Editing a nanobody against a bacterial DUF433 domain-containing protein

Target, the DUF433 domain-containing protein: MRTARQTYRTSYPHIIKVDGVCGGQAIIKGTRIAVWHLVGYYYRVGMSVEDIVAEWGYLTPAQVFSALAYYHDHKAEIDAVREQNSYEHWQQEYAHAA

Starting nanobody, numbered sequentially rather than by an antibody scheme: EVQLVESGGGLVQAGGSLRLSCAASGSISRILRMGWYRQAPGKQRVVVASISRRGRTKYSNSVKGRFTISRDNAKNTVYLQMNSLKPEDTAVYYCWLVDINLNYYWGQGTQVTVSS

In silico complex, binder last:
């Protein structure tokens, strides 16, 4: 049996990748919350950082801001993850309204 | 596995009021935001209003001051109070929600018809 999952650091101390967690996506260290989740909460759902911290009582503003900053440095990576996940129904409907 | 059931639609004279309700049921993950969009005949769907779990509201410019969205988190239910209705408000109104996993759901819709 393997004794530990491989962990990959990023240039953001709060943001790591762990084999087998969220498919190896960038996550907030110590959680199963992926960066693409926080990007969706912030940009698509329209939650403020304060809303996100209130909803997730164990997150800090620093962790949330780090995830958003990571996104802006790694847009291609995170946008690919967002496209692979269940945004399609809402995005297709919303795009027609634009 | 989520079901959304709208009610409260109908026919009303211009200047009148209606109150729409939408209850979510089924295998519900934490709901982050619920709202309404509408689709008039021959037109694309447009967002009308939404409300977050914590009560923050958003409205399209065409309904601000006339419509009020509210929610009952214990019942997973969202309401749309529509006042000062205009013929332009005639549409099928669809309830929607987004959960913590960023899954979006919508209902079958309820018809609102505003006669002049």
């Amino acid at each position: 049996m393997r004794t530990a999952r491989q962990t990959y650091r990023t240039s953001y101390p709060h943001i790591i990748k762990v084999d087998g967690v969220c498919g190896g996506q960038a996550i907030i260290k110590g959680t199963r919350i992926a960066v693409w989740h926080l990007v969706g909460y912030y940009y698509r759902v329209g939650m403020s950082v304060e809303d996100i911290v209130a909803e997730w009582g164990y997150l800090t503003p620093a962790q949330v801001f780090s995830a958003l900053a990571y996104y802006h440095d790694h847009k291609a990576e995170i946008d690919a993850v967002r496209e692979q996940n269940s945004y399609e129904h809402w995005q297709q409907e919303y795009a027609h309204a634009a | 596995e989520v079901q959304l059931v709208e009610s409260g639609g109908g026919l009303v004279q211009a200047g009148g009021s209606l109150r729409l309700s939408c209850a979510a049921s089924g295998s519900i993950s934490r709901i982050l935001r619920m709202g309404w969009y509408r689709q008039a005949p021959g037109k694309q769907r447009v967002v009308v209003a939404s409300i977050s779990r914590r009560g923050r509201t958003k409205y399209s410019n065409s309904v601000k001051g006339r419509f009020t969205i509210s929610r009952d988190n214990a019942k997973n239910t969202v309401y749309l109070q529509m006042n000062s209705l205009k013929p332009e408000d005639t549409a099928v109104y669809y309830c929607w929600l987004v959960d913590i996993n960023l899954n979006y759901y919508w209902g079958q819709g309820t018809q609102v018809t505003v006669s002049s």

Every structure and every effect on binding described here is computed, not measured in an experiment.

How does Leu32Arg + Arg33Trp compare with the starting design, the first incumbent? Result: It is a far poorer predicted binder. In the nanobody's CDR1 loop, Leu32 lies against target Tyr41, Met47 and Glu55, and Arg33 against target Val45. The mutant has no reliable pose, but a charge beside that largely nonpolar patch, or tryptophan's bulk, could be unwelcome.

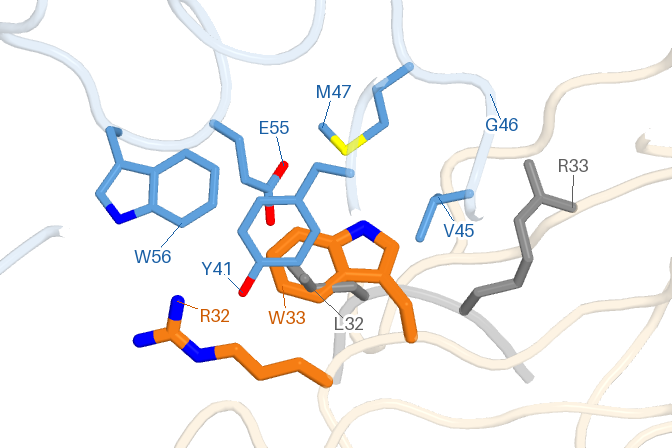
Leu32Arg + Arg33Trp near target Tyr41, Val45, Met47 and Glu55, with old side chains gray, new ones orange and target residues blue. The close-ups each come from a single predicted structure, whose polar contacts are dashed; some don't hold up in repeat predictions, and the text doesn't count them.

What does Leu102Phe + Tyr104Lys do in CDR3? Result: This mutant is a much poorer predicted binder and cannot be placed with confidence. The incumbent's Leu102 nestles against target helix residues Trp36, His37, Gly40 and Tyr41, while its Tyr104 meets target Trp90. Phenylalanine may overfill the first site, and lysine gives up a ring at the second.

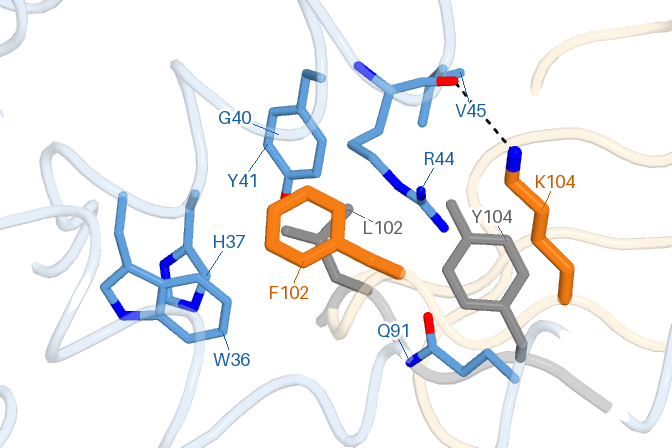
Leu102Phe + Tyr104Lys with target Trp36, His37, Gly40, Tyr41 and Arg44.

How does Leu32Arg + Ile100Tyr fare? Result: A far poorer predicted binder emerges, with no dependable pose. In CDR3, the incumbent's Ile100 leans on target Trp56 and makes a backbone hydrogen bond to target Tyr41. Tyrosine might crowd these rings, though the arginine alone could account for the loss.

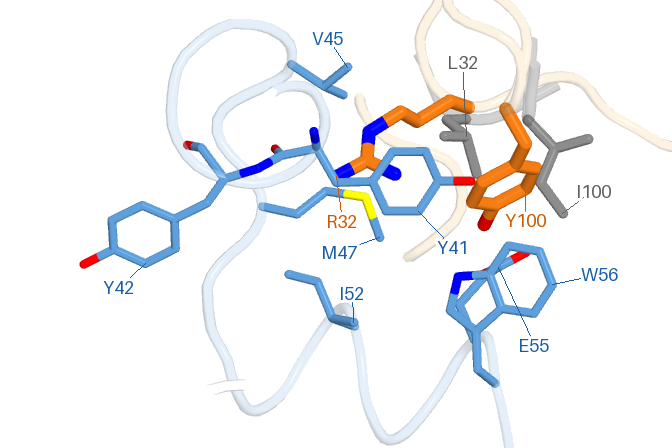
Leu32Arg + Ile100Tyr laid onto the incumbent's pose, near target Tyr41, Met47 and Trp56.

What follows from Arg33Val + Tyr104Val? Result: The mutant is a poorer predicted binder. Its Val33 keeps the contact with target Val45, but as the nanobody shifts, position 104 trades target Trp90 for Gln91. Both side chains are shorter and probably cover less surface.

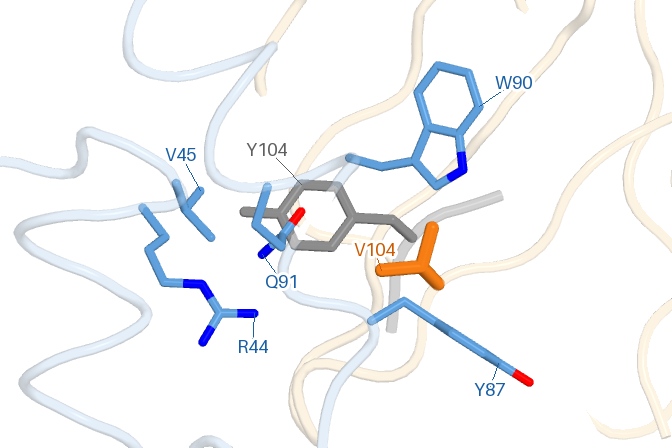
Tyr104Val with target Arg44, Trp90 and Gln91.

And Lys58Tyr + Tyr104Gln? Result: This pair makes a poorer predicted binder. In CDR2, Lys58 only grazes target Val45 and Gly46, and tyrosine makes no lasting contact. In the altered pose, the nanobody's Gln104 just brushes target Arg44 and Trp90, so lost ring packing is a plausible cause.

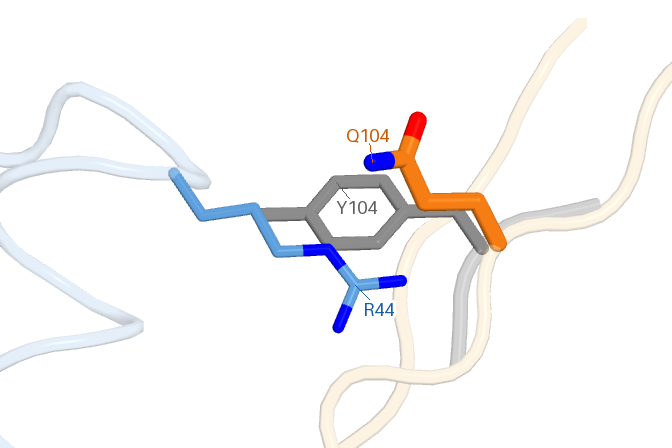
Tyr104Gln beside target Arg44, with the incumbent laid onto the new pose.

What happens with Arg30Asn + Leu102Phe? Result: It is a much poorer predicted binder, and its placement is uncertain. Neutral asparagine cannot reproduce the salt bridge from CDR1's Arg30 to target Glu55. Phenylalanine may also fit badly at nanobody position 102, but the two effects cannot be separated.

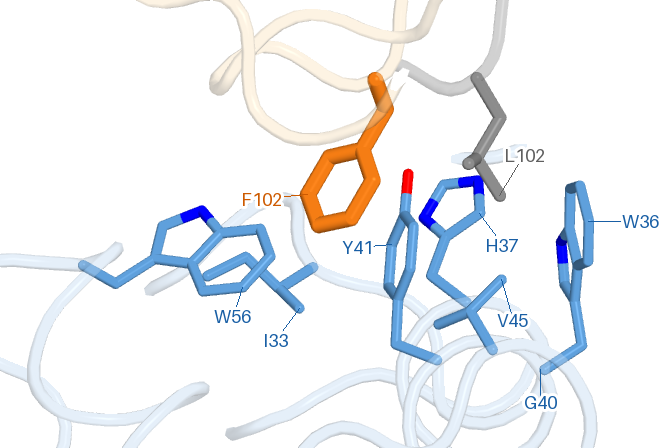
Leu102Phe among target Trp36, His37, Gly40 and Tyr41.

How does Leu32Glu + Trp96Phe compare? Result: The edits give a far poorer predicted binder, without a trustworthy pose. The nanobody's Trp96, at the base of CDR3, has no persistent target contact, though it could support the loop. Glutamate at 32 is the likelier problem, bringing negative charge toward target Met47 and the acidic Glu55.

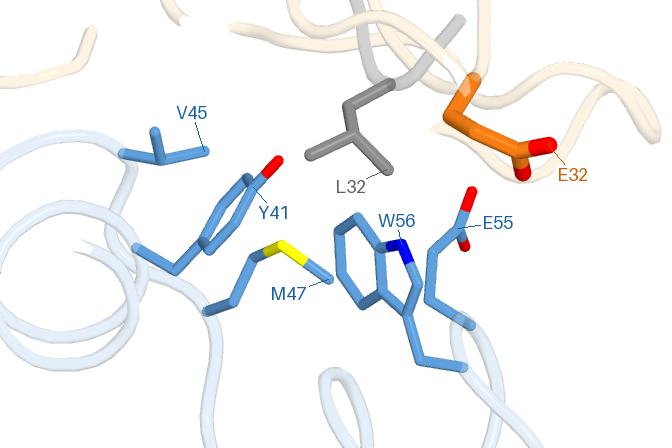
Leu32Glu near target Tyr41, Met47 and Glu55.

What comes of Ile100Phe + Tyr104Leu? Result: This is a much poorer predicted binder, with no convincing pose. Both nanobody positions stay hydrophobic, so shape may matter: a ring replaces the isoleucine beside target Trp56, and leucine replaces the ring beside target Trp90.

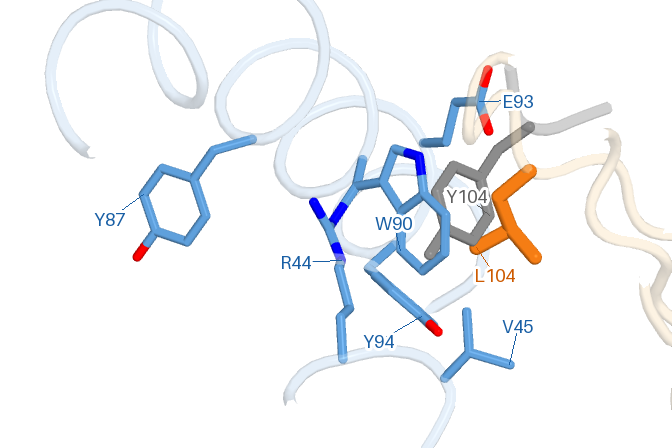
Tyr104Leu near target Arg44, Val45 and Trp90.

What is the effect of Leu32Met + Arg56Gly? Result: The mutant is a poorer predicted binder, and its position is unresolved. Glycine removes the salt bridge from CDR2's Arg56 to target Asp51 and may loosen the loop. Methionine keeps nanobody position 32 nonpolar but is more flexible than leucine.

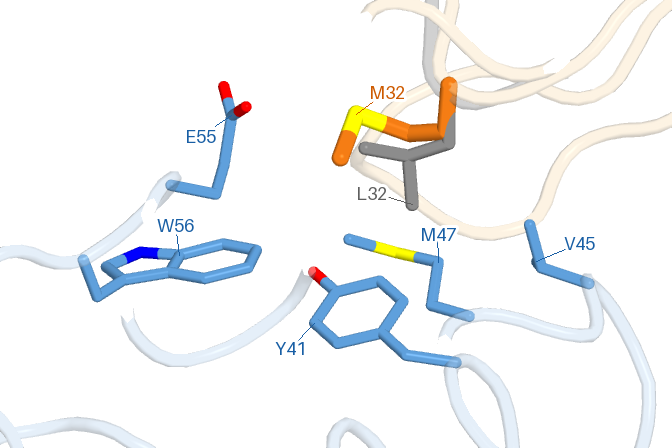
Leu32Met with target Tyr41, Met47 and Glu55.

Where does Arg56Leu + Ile100Asn stand? Result: It is about as good a predicted binder as the incumbent, which stays. The mutant's Leu56 scarcely reaches target Asp51. Its Asn100 loses the packing on target Trp56 but keeps the backbone hydrogen bond to target Tyr41. The salt bridge and the packing both seem dispensable in this combination.

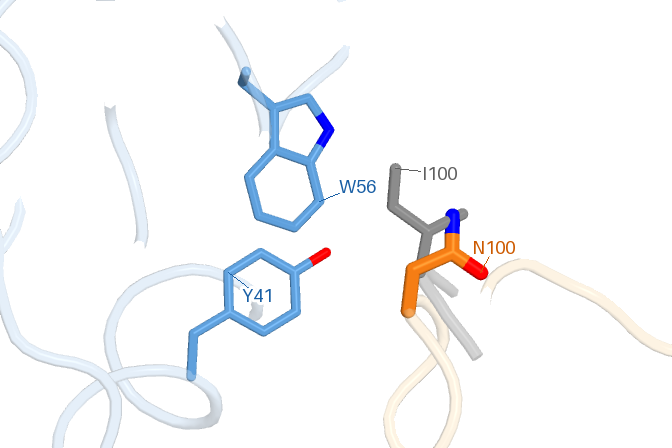
Ile100Asn beside target Tyr41 and Trp56.

What does Arg53Lys + Leu102Pro bring? Result: A far poorer predicted binder results, lacking a credible pose. In CDR2, lysine keeps the charge with which Arg53 pairs with target Glu55, though with less reach. Proline is more drastic, constraining CDR3 and removing the leucine that fits against the target helix.

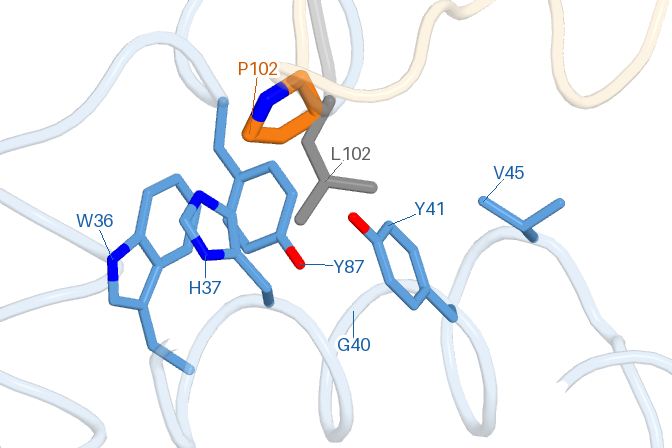
Leu102Pro laid onto the incumbent's pose, near target Trp36, His37, Gly40 and Tyr41.

How does Ser52Thr + Tyr104Trp fare? Result: It is a better predicted binder and becomes the incumbent. In CDR2, Ser52 has no stable contact, while threonine lightly touches target Asp51. The nanobody's Trp104 rests on target Arg44, Val45 and Glu88 instead of Trp90, and its Arg33 gains a hydrogen bond to the backbone of target Gly46. Tryptophan's broad ring suits both an arginine and a nonpolar neighbor, which may explain the gain, though neither edit is tested alone.

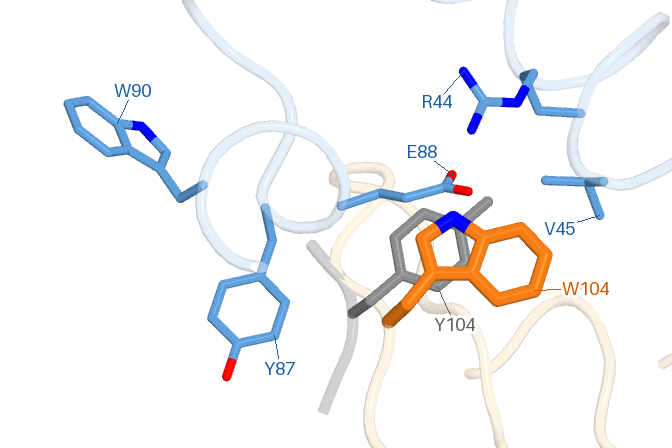
Tyr104Trp with target Arg44, Val45, Glu88 and Trp90.

What about Asn103Val + Trp104His? Result: The mutant is a poorer predicted binder than the new incumbent. CDR3 position 103 loses a faint contact with target Tyr87. The pose moves, and the nanobody's His104 meets target Glu93 rather than Arg44, Val45 and Glu88. The smaller ring may be unable to span that patch.

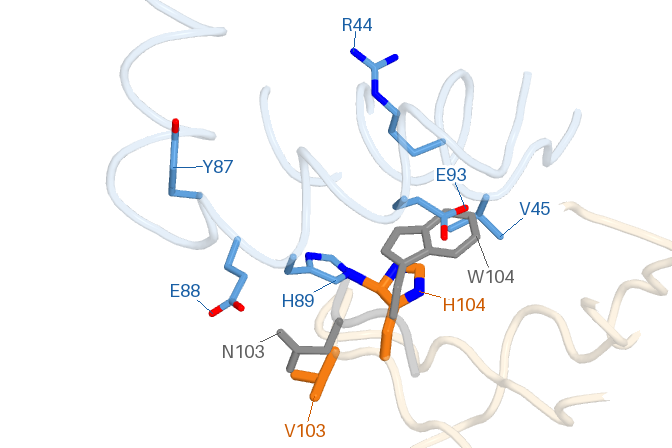
Asn103Val + Trp104His near target Arg44, Val45, Tyr87, Glu88 and Glu93.

What does Arg33Lys + Arg54Lys do? Result: This mutant, a better predicted binder, takes over as incumbent. Its Lys33 still packs against target Val45 and hydrogen-bonds to that residue's backbone, but drops arginine's bond to Gly46. In CDR2, Lys54 keeps the contact with target Ala54. The nanobody resettles, and its Arg53 adds packing against target Glu55. Slimmer side chains of the same charge may ease the fit, but their own contacts do not explain the gain.

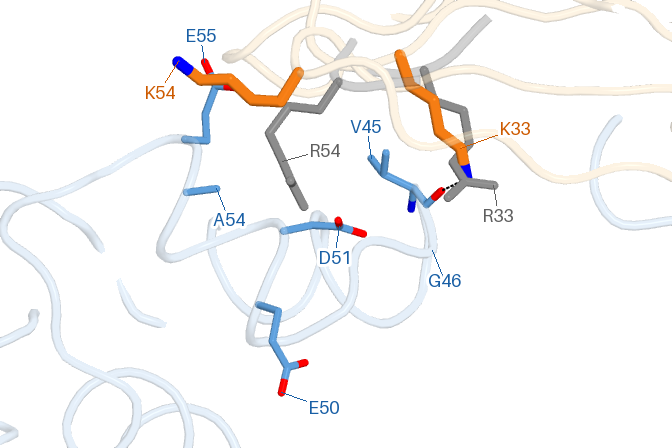
Arg33Lys + Arg54Lys with target Val45, Gly46, Ala54 and Glu55.

How does Arg30Gln + Asn103Ser compare? Result: It is a poorer predicted binder. The nanobody's salt bridge from position 30 to target Glu55 dwindles to a touch, and serine loses the hydrogen bond and packing that Asn103 now makes with target His89. The pose shifts, taking nanobody Trp104 off target Arg44 and Lys54 off target Ala54. New CDR2 contacts with target Glu50 and Glu55 apparently do not compensate.

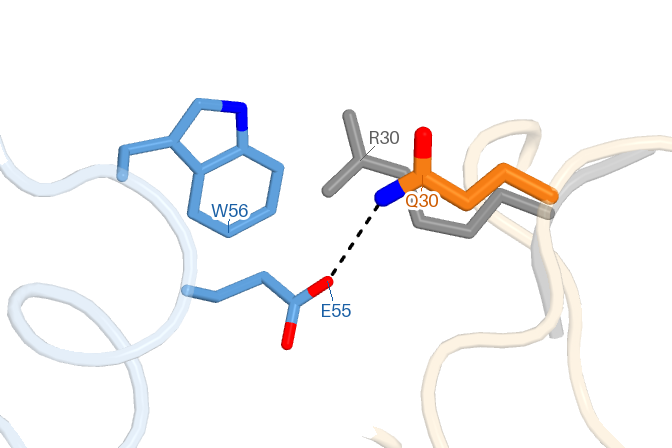
Arg30Gln beside target Glu55 and Trp56.

What follows from Arg30Lys + Leu32Glu? Result: The pair yields a far poorer predicted binder, with no settled pose. Lysine preserves the charge facing target Glu55, so suspicion falls on glutamate. It replaces a leucine that now touches target Trp56 as well as Tyr41, Met47 and Glu55.

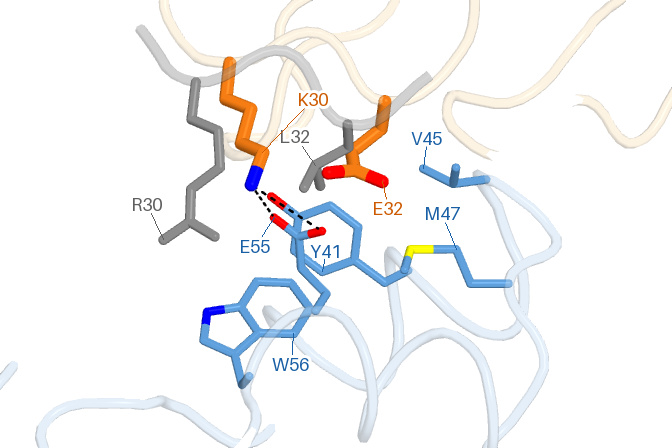
Arg30Lys + Leu32Glu near target Tyr41, Met47, Glu55 and Trp56.

Where does Leu32Ile + Arg53Ser stand? Result: It is a comparable predicted binder, and the incumbent remains. The mutant's Ile32 keeps target Tyr41, Glu55 and Trp56 but loses Met47, while its Ser53 replaces the salt bridge to Glu55 with a hydrogen bond. In the shifted pose, CDR2 gains packing on target Glu50, Asp51 and Glu55, perhaps offsetting the losses.

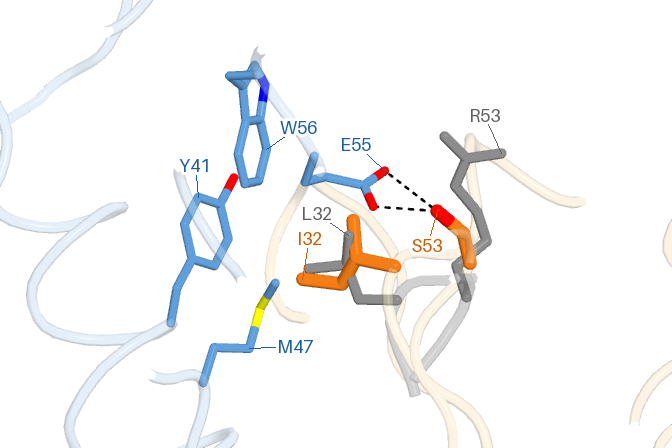
Leu32Ile + Arg53Ser with target Tyr41, Met47, Glu55 and Trp56.

What happens with Lys33Met + Trp104Thr? Result: This is a much poorer predicted binder. The nanobody's Met33 packs against target Val45 and Met47 but loses lysine's hydrogen bond to the Val45 backbone. Its Thr104 only skims target Arg44, where tryptophan covers Arg44, Val45 and Gln92. The pose changes, and nanobody Lys54 leaves target Ala54. Both edits plausibly contribute.

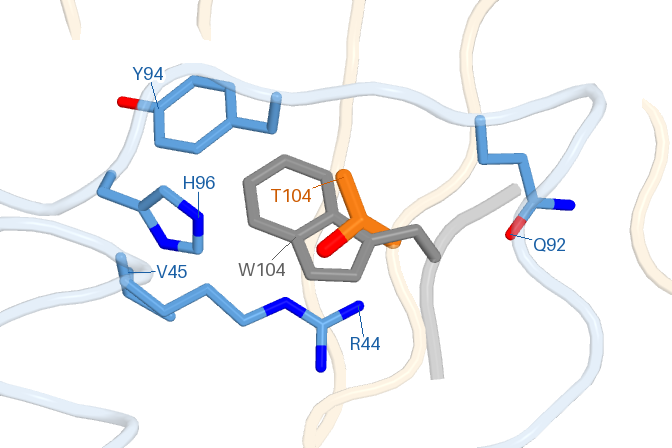
Trp104Thr near target Arg44, Val45 and Gln92.

How does Leu32Ile + Asp99Thr fare? Result: As a predicted binder it is roughly level with the incumbent, which is kept. The mutant's Ile32 holds target Tyr41, Met47 and Glu55 but not Trp56, and CDR3 position 99 has no regular contact before or after. The pose shifts, adding CDR2 packing on target Glu50, Asp51 and Glu55. Isoleucine again appears to be a workable stand-in for leucine.

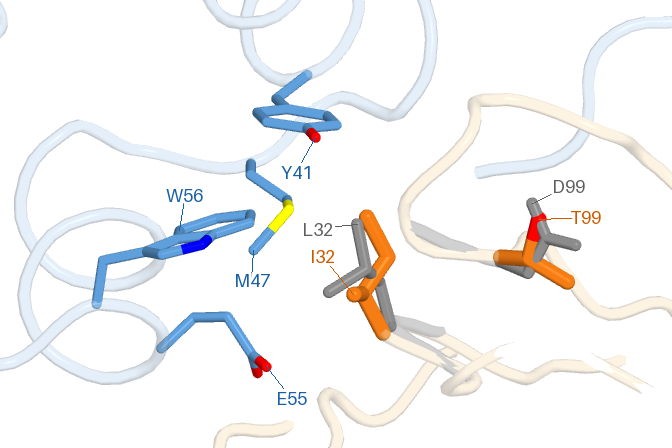
Leu32Ile + Asp99Thr with target Tyr41, Met47, Glu55 and Trp56.

The best design carries Arg33Lys + Ser52Thr + Arg54Lys + Tyr104Trp. It is a far better predicted binder than the start, with a moderately confident modelled interface.

Its sequence: EVQLVESGGGLVQAGGSLRLSCAASGSISRILKMGWYRQAPGKQRVVVASITRKGRTKYSNSVKGRFTISRDNAKNTVYLQMNSLKPEDTAVYYCWLVDINLNWYWGQGTQVTVSS

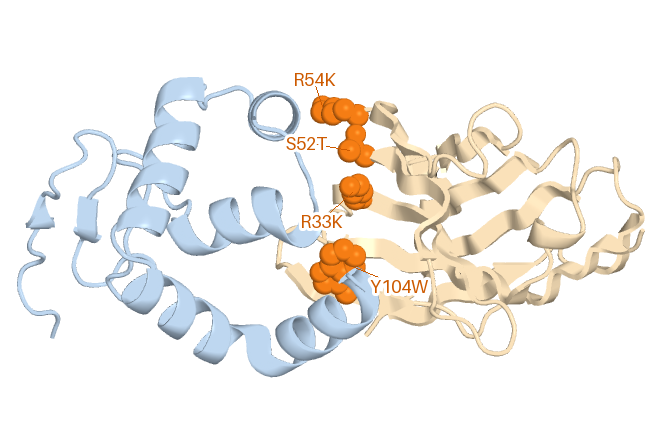
The final complex, with the target pale blue, the nanobody pale orange and side chains that differ from the start as orange spheres.

What does this target want from a binder? The predictions favor a branched nonpolar side chain, leucine or isoleucine, at nanobody position 32 against target Tyr41 and Met47. They favor leucine at 102 against target Trp36, His37, Gly40 and Tyr41, and tryptophan at 104 over target Arg44 and Val45. Around this core, they favor nanobody Arg30 pairing with target Glu55, Lys33 bonding to the backbone of target Val45, Lys54 beside target Ala54 and Asn103 meeting target His89. Nanobody position 100 supplies a backbone bond to target Tyr41 with either isoleucine or asparagine, and the salt bridges from nanobody positions 53 and 56 look more negotiable.

The predictions disfavor charge at nanobody position 32, aromatic rings at 100, phenylalanine or proline at 102, neutral amides at 30, and anything smaller than tyrosine at 104. Because every mutant pairs two edits, these preferences are inferred from patterns rather than isolated effects.